Engineer: The target is a DUF2203 family protein from Paenibacillus: MNRRFFTPREANELLPFIREDIVRLQKTKREFVEIALKLREMRITHEQASKEPPEDDLFQMEASMEFLQMEAKTLSDSIRLKGAELKDVDHGLVDFPARINGEEVLLCWKQGEERIEFYHGRDDGFRGRRPIPEGLE

The starting design is a 76-residue minibinder: MVLEMVSEGYKQGYNVKEIVEELFEEVKEIVEESGEEISDEELREFLKSLAIAVFQFRAIVHDDEIARKEFEKYNN

Computed backbone of the complex, before any changes:
């Protein structure tokens, strides 16, 4: 698949879909972590009591984890298929490849920001981001 | 809050054991301030389990080979 380069306008037009995917992915993470913790607690408890957990409960939890893993993979792939780079699920950091003055850069969005207004070099990261120059939209 | 702290530990390059060691005292204070009681052993096991889950999720979402190798040390 060819790598996509965005203008600020194109990235901002995609942003509502990226925002929705991020929210769903964050929910999926919370649910996954909850199930993972319950499964580990169940296995430890039954190991200490020298007996196996109820078969139906174990099966349901493992099935739920497999479903959540598939959903997480689907959501993360959806973001990448749109051409964006998912950097941090927890903080909702997403980058969009772009060119400014002939140089490859990343337009940078953080969840909570209404629009994409910053960019950075690939090696500069979020902390090195700068405002997108006026007139480039 | 604690999930975010564990996730930050990964981003700083810590493995599961290092995350538990680095966060133990701070998380213990948070738990005690909430009025909950937890033994040191229970808290360490909780932090370990949480860290393992974080590594597993990262391996899936970011296709992160380092996270996958760390998670697999605890998966059987």
């Amino acid at each position: 698949m060819n790598r996509r380069f965005f203008t600020p306008r194109e990235a901002n037009e995609l942003l509502p879909f990226i925002r929705e995917d991020i929210v769903r992915l964050q929910k999926t993470k919370r649910e996954f972590v909850e199930i993972a913790l319950k499964l580990r607690e169940m296995r430890i408890t039954h190991e200490q009591a020298s007996k196996e957990p109820p078969e139906d409960d174990l099966f349901q939890m493992e099935a739920s984890m497999e479903f959540l893993q598939m959903e997480a993979k689907t959501l993360s792939d959806s973001i990448r298929l749109k051409g964006a780079e998912l950097k941090d699920v927890d903080h909702g950091l997403v980058d969009f490849p772009a060119r400014i003055n002939g140089e490859e850069v990343l337009l940078c969005w953080k969840q909570g920001e209404e629009r994409i207004e910053f960019y950075h070099g690939r090696d500069d990261g979020f902390r090195g981001r700068r405002p997108i120059p006026e007139g480039l939209e | 809050m604690v999930l975010e702290m564990v996730s930050e530990g990964y981003k700083q390059g810590y493995n599961v054991k290092e995350i538990v060691e680095e966060l133990f005292e701070e998380v213990k204070e948070i738990v005690e301030e909430s009025g909950e009681e937890i033994s040191d052993e229970e808290l360490r096991e909780f932090l370990k389990s949480l860290a393992i889950a974080v590594f597993q999720f990262r391996a899936i979402v970011h296709d992160d080979e380092i996270a996958r190798k760390e998670f697999e040390k605890y998966n059987n």

How does it sit?

Analyst: All structures and binding outcomes here are computed from modelled interfaces, not measured. The binder leans mainly on helix 3. Its F57 lies among target T28, K29, F32 and A72, while its E45 and S49 make polar contacts with target R40. From helix 1, binder K11 forms salt bridges with target D88 and D90.

Engineer: The first step, in helix 3, is L to F at position 50 and F to M at position 57. Binder L50 rests on target L37, and F57 has the contacts you describe. What happens to affinity?

Analyst: Predicted affinity falls sharply, so the start remains the working design. Binder F50 adds target V33, but M57 loses target T28. A flexible methionine may fill that site less well than a ring.

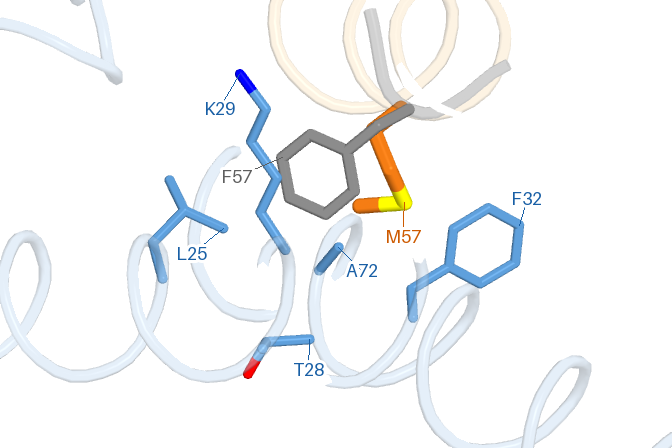
F to M at position 57 near target T28, K29 and F32, with the old side chain gray, the new one orange and target residues blue. Each close-up shows one of several predicted models, with close polar atoms joined by dashes; some don't hold up in repeat predictions, and the text doesn't count them.

Engineer: Take F to Y at position 57 and V to Y at position 61. Binder F57 touches target F32; V61 touches target L25 and hydrogen-bonds through its backbone to target R80. Stronger or weaker?

Analyst: Much weaker, by prediction. Neither tyrosine can be placed reliably, so crowding by the larger side chains is only a guess.

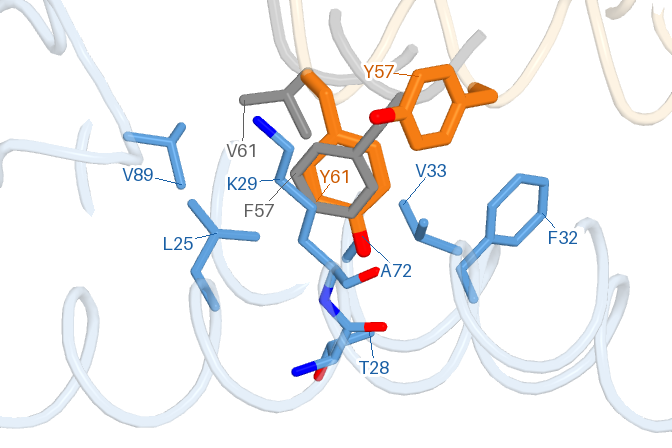
F to Y at position 57 and V to Y at position 61, near target L25, F32 and V89.

Engineer: Suppose L to V at position 50, against target L37, and H to E at position 62, against target L86 and K87. A poorer binder?

Analyst: Yes, a far poorer one is expected. Binder V50 keeps its contact, but E62 only grazes target R80 and K87. Losing the ring's packing against the target strand probably hurts.

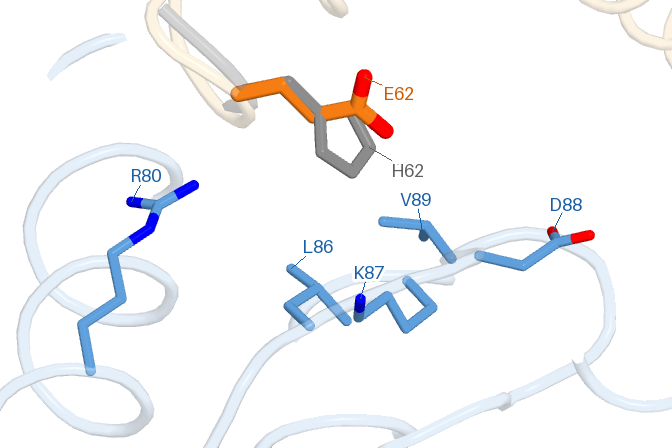
H to E at position 62, near target R80, L86 and K87.

Engineer: Binder K11 pairs with target D88 and D90, and F57 spans target T28 to A72. After K to R at position 11 and F to L at position 57, is binding more or less avid?

Analyst: Far less avid, the prediction suggests. Binder R11 keeps the salt bridges, while L57 loses target T28 and A72, making the smaller leucine the likelier cause.

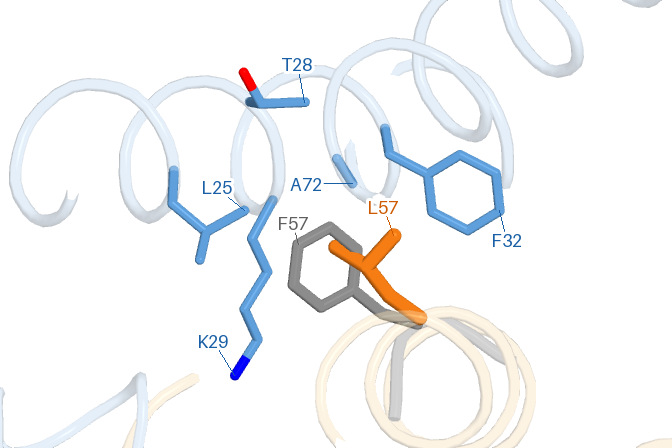
F to L at position 57, near target T28, F32 and A72.

Engineer: Following L to M at position 50 and F to L at position 57, where the originals touch target L37 and F32 respectively, how does it compare with the working design?

Analyst: It is predicted to bind far worse. No dependable pose emerges, so contacts cannot explain the loss.

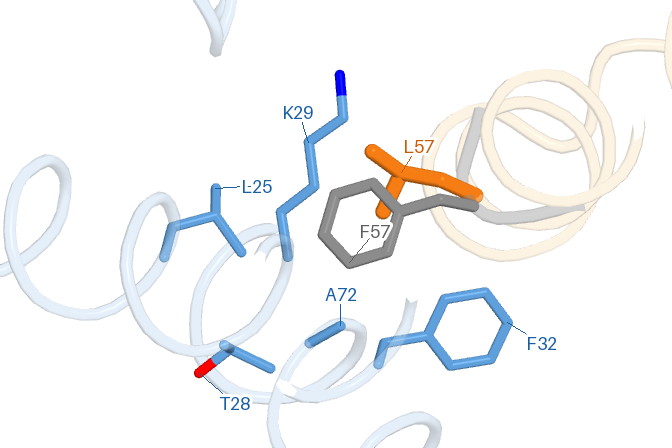
F to L at position 57, overlaid on the earlier pose near target K29 and F32.

Engineer: Evaluate E to I at position 45 with L to R at position 50. Binder E45 pairs with target R40 and touches target I44; L50 meets target L37.

Analyst: Computed affinity drops steeply. Binder R50 still reaches target L37, but the salt bridge to target R40 goes, as does binder S49's hydrogen bond to it. Removing an acid and adding positive charge near that arginine is plausibly costly.

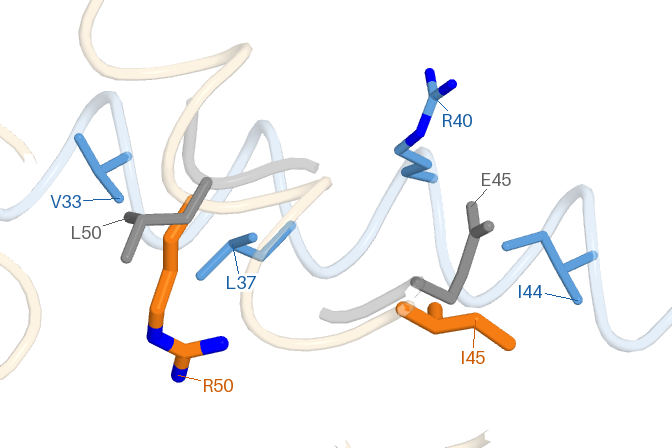
E to I at position 45 and L to R at position 50, near target L37, R40 and I44.

Engineer: What about L to V at position 50, on target L37, with I to D at position 52, which skims target R40? Stronger or weaker?

Analyst: Much weaker, as modelled. Binder V50 keeps its contact, but D52 finds no lasting partner. Aspartate and valine are both rather poor helix formers, so helix 3 may suffer.

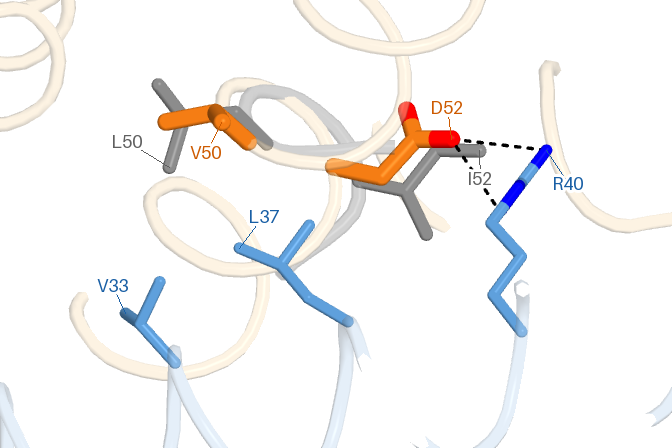
L to V at position 50 and I to D at position 52, near target L37 and R40.

Engineer: Suppose L to T at position 50, again on target L37, and Q to L at position 56, on target F32. Does binding get poorer?

Analyst: No, it is predicted to be about as good, and the working design stays. Binder T50 only brushes target V33 and L37, L56 keeps target F32, and binder R58 gains salt bridges to target D88 and D90. Either packing at 50 is dispensable or the other changes compensate.

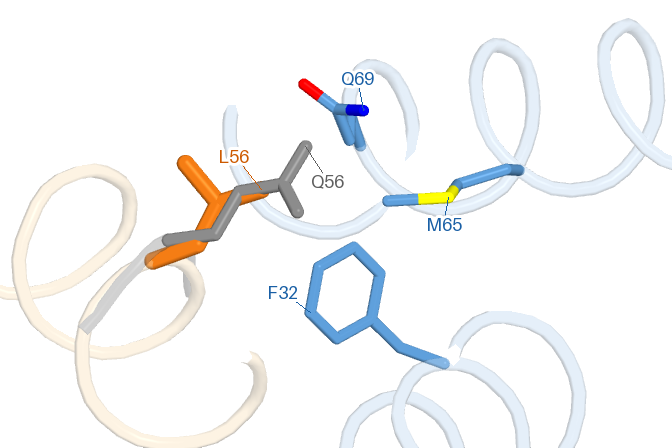
Q to L at position 56, near target F32, M65 and Q69.

Engineer: Binder S49 hydrogen-bonds to target R40, and F57 lies against target F32. After S to N at position 49 and F to Y at position 57, more or less avid?

Analyst: Far less avid in the prediction, with no trustworthy pose. Both steps containing Y57 fare badly, hinting that its hydroxyl is unwelcome, though neither isolates it.

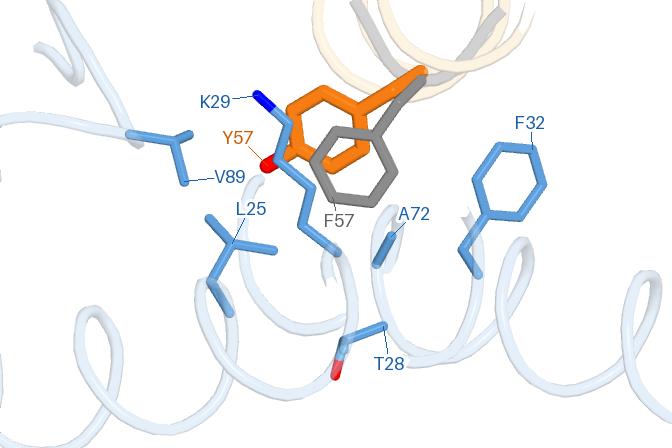
F to Y at position 57, overlaid on the earlier pose near target L25, F32 and V89.

Engineer: Following Q to E at position 56, on target F32, and H to F at position 62, on target L86 and K87, how does it compare?

Analyst: It is predicted to bind better, and both substitutions enter the working design. Binder E56 keeps its packing and hydrogen-bonds to target Q69, while F62 adds target V89. Binder F57 and I60 also pack more widely. A nonpolar ring probably suits that leucine and valine patch, but either substitution could supply the gain.

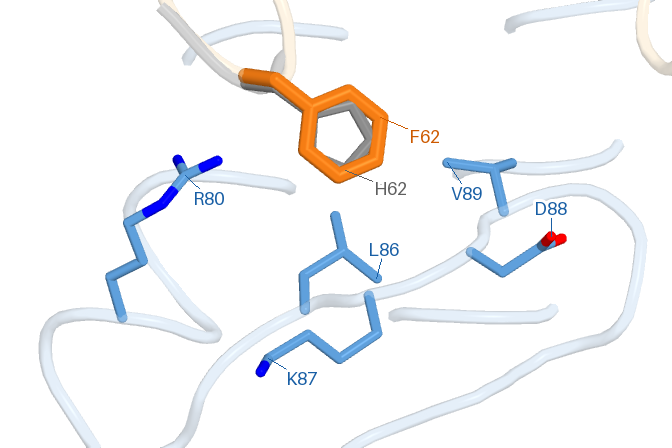
H to F at position 62, near target L86, K87 and V89.

Engineer: On that design, evaluate S to M at position 49, which bonds to target R40, and A to R at position 53, which touches target V33.

Analyst: Modelled affinity decreases greatly. Binder M49 touches target R40 without the hydrogen bond. Binder R53 reaches target V33 and A36, but F57 and I60 lose some packing, suggesting that its bulk props the helices apart.

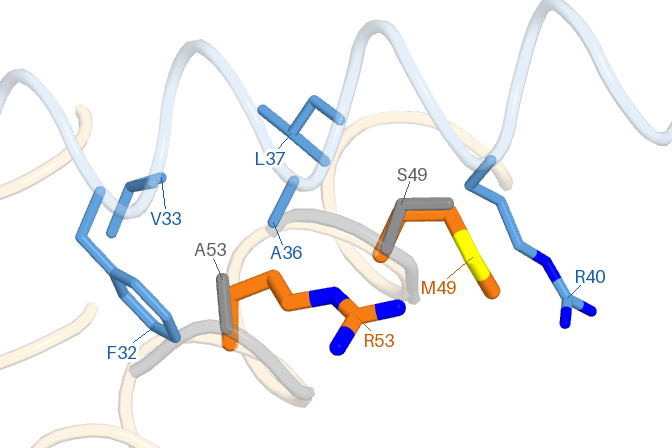
S to M at position 49 and A to R at position 53, near target V33, A36 and R40.

Engineer: Take L to I at position 50, on target L37, and V to F at position 61, which contacts target L25, S76 and R80. Stronger or weaker?

Analyst: The prediction is much weaker. The pose is uncertain, but as with tyrosine earlier, position 61 may lack room for a ring.

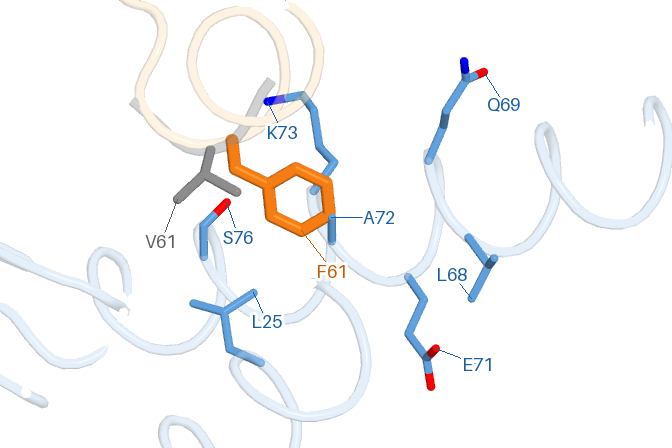
V to F at position 61, overlaid on the earlier pose near target L25, A72 and S76.

Engineer: Suppose L to H at position 3 in helix 1, and Y to Q at position 74 in helix 4. Binder L3 rests on target V33, and Y74 grazes target R40. Poorer?

Analyst: Yes, predicted to be poorer. Binder H3 only skims target K29, R30 and D90, and Q74 has no stable contact. Lost nonpolar cover for target V33 is a likely reason.

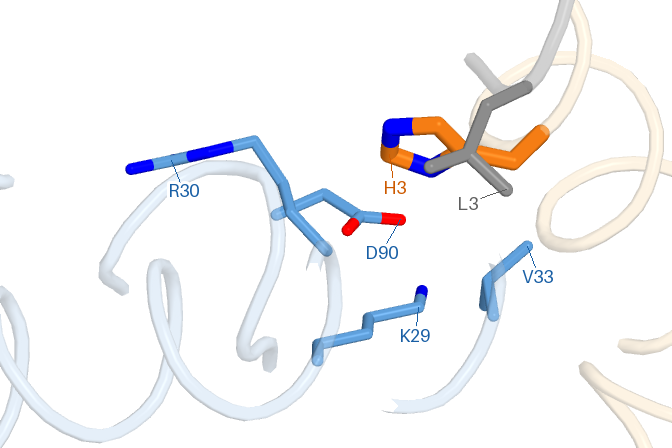
L to H at position 3, near target K29, R30, V33 and D90.

Engineer: Binder F46 now just brushes target L37, and A53 sits on target V33. After F to I at position 46 and A to F at position 53, more or less avid?

Analyst: Far less avid, it seems from the model. No reliable pose results, but together with the arginine variant, this suggests position 53 needs to stay small.

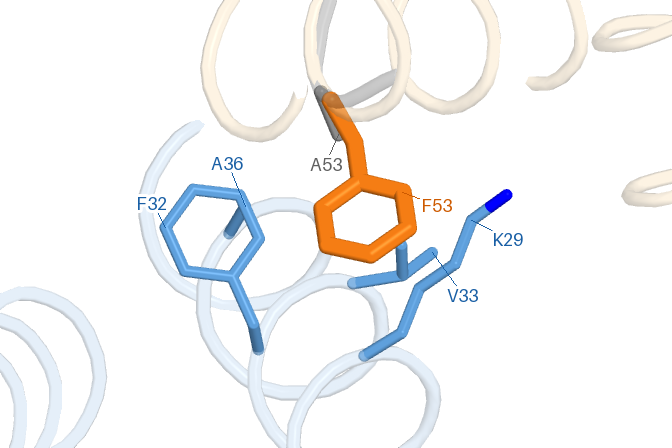
A to F at position 53, overlaid on the earlier pose near target F32, V33 and A36.

Engineer: Binder K11 bridges to target D88 and D90, and E56 contacts target F32 and Q69. Following K to E at position 11 and E to L at position 56, how does it compare?

Analyst: It is expected to bind worse than the working design. Binder E11 loses the salt bridges, probably repelled by the aspartates. Binder L56 keeps target F32 but cannot make the hydrogen bond. Both losses may contribute.

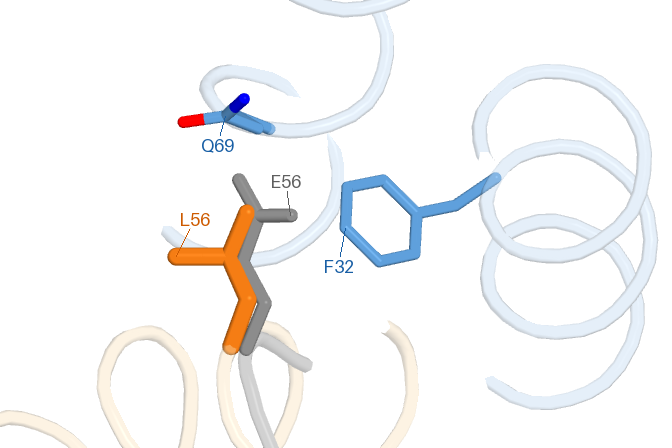
E to L at position 56, near target F32 and Q69.

Engineer: Evaluate I to S at position 52, now resting on target R40, with F to L at position 62, which covers target L86, K87 and V89.

Analyst: Predicted affinity falls a long way. Binder S52 has no steady partner, and L62 retains only target L86. Reduced packing at both sites is the probable cost.

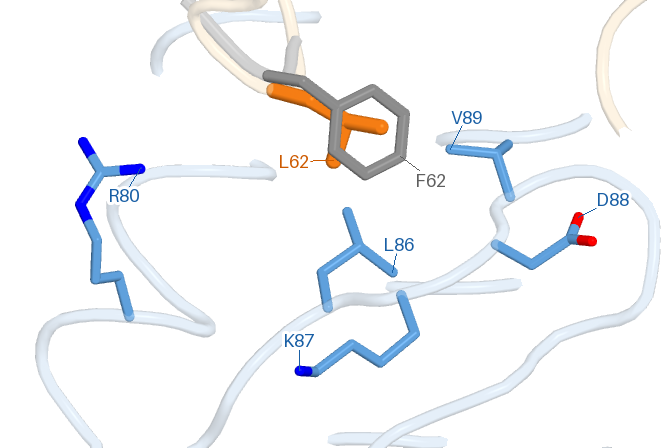
F to L at position 62, near target L86, K87 and V89.

Engineer: Consider M to D at position 1, in a loop, and V to A at position 31, in helix 2. Neither original keeps contact with the target. Stronger or weaker?

Analyst: Neither; computed binding is comparable, and the working design is unchanged. The new residues also stay off the interface, which presumably explains it.

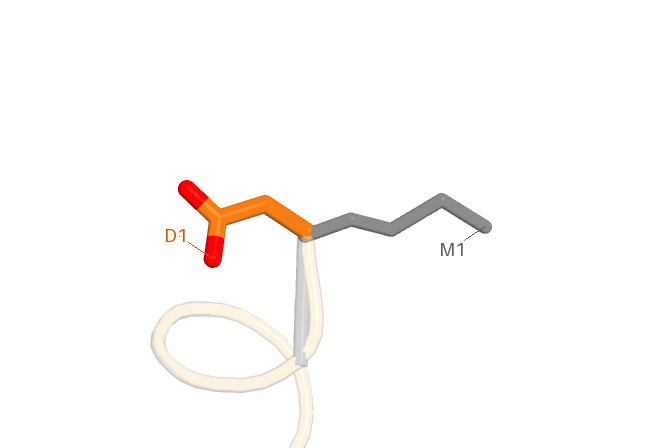
M to D at position 1, with no target residue close enough to draw.

Engineer: Suppose F to Y at position 46, which grazes target L37, and R to H at position 58, which has no stable target partner. Both are in helix 3. Poorer?

Analyst: No, a better binder is predicted, and both substitutions are kept. Binder Y46 still only grazes target L37, H58 brushes target K29, and K11 adds packing against target D88. These small changes do not clearly explain the gain.

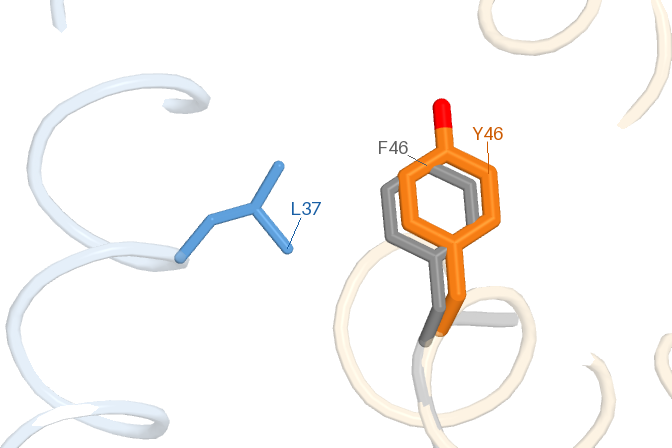
F to Y at position 46, near target L37.

Engineer: Which design comes out best overall?

Analyst: The one carrying Y46, E56, H58 and F62, predicted to bind far better than the start, with a confidently modelled interface: MVLEMVSEGYKQGYNVKEIVEELFEEVKEIVEESGEEISDEELREYLKSLAIAVFEFHAIVFDDEIARKEFEKYNN

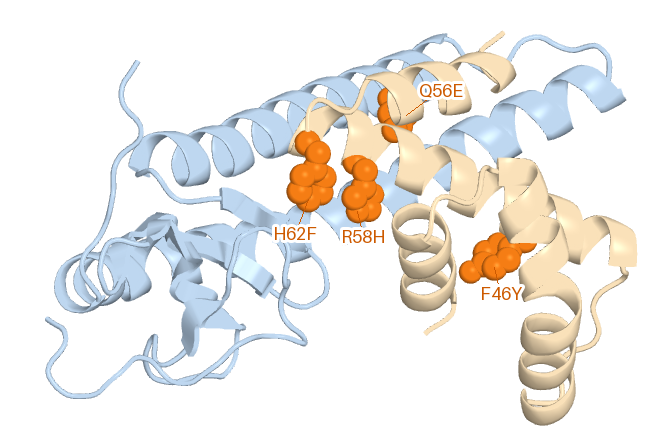
The whole final complex, with the target pale blue, the binder pale orange and side chains that differ from the start as orange spheres.

Engineer: So what does this target want from a binder?

Analyst: Substitutions come in pairs throughout, so preferences at single positions are inferences. The predictions favor a nonpolar core on binder helix 3: phenylalanine at 57 against target K29, F32 and A72, isoleucine at 60 alongside, and phenylalanine at 62 over target L86, K87 and V89. Compact residues, alanine at 53 and valine at 61, seem to let that helix sit close, while leucine at 3 covers target V33.

Around the core, they favor a positive side chain at 11 for target D88 and D90, glutamate at 45 and serine at 49 for target R40, and glutamate at 56 for target Q69, although leucine appears tolerable there in one pairing. They argue against replacing binder F57, adding bulk at 53 or 61, giving up the ring at 62, putting a small polar residue at 52, or breaking the charge pairs at 11 and 45.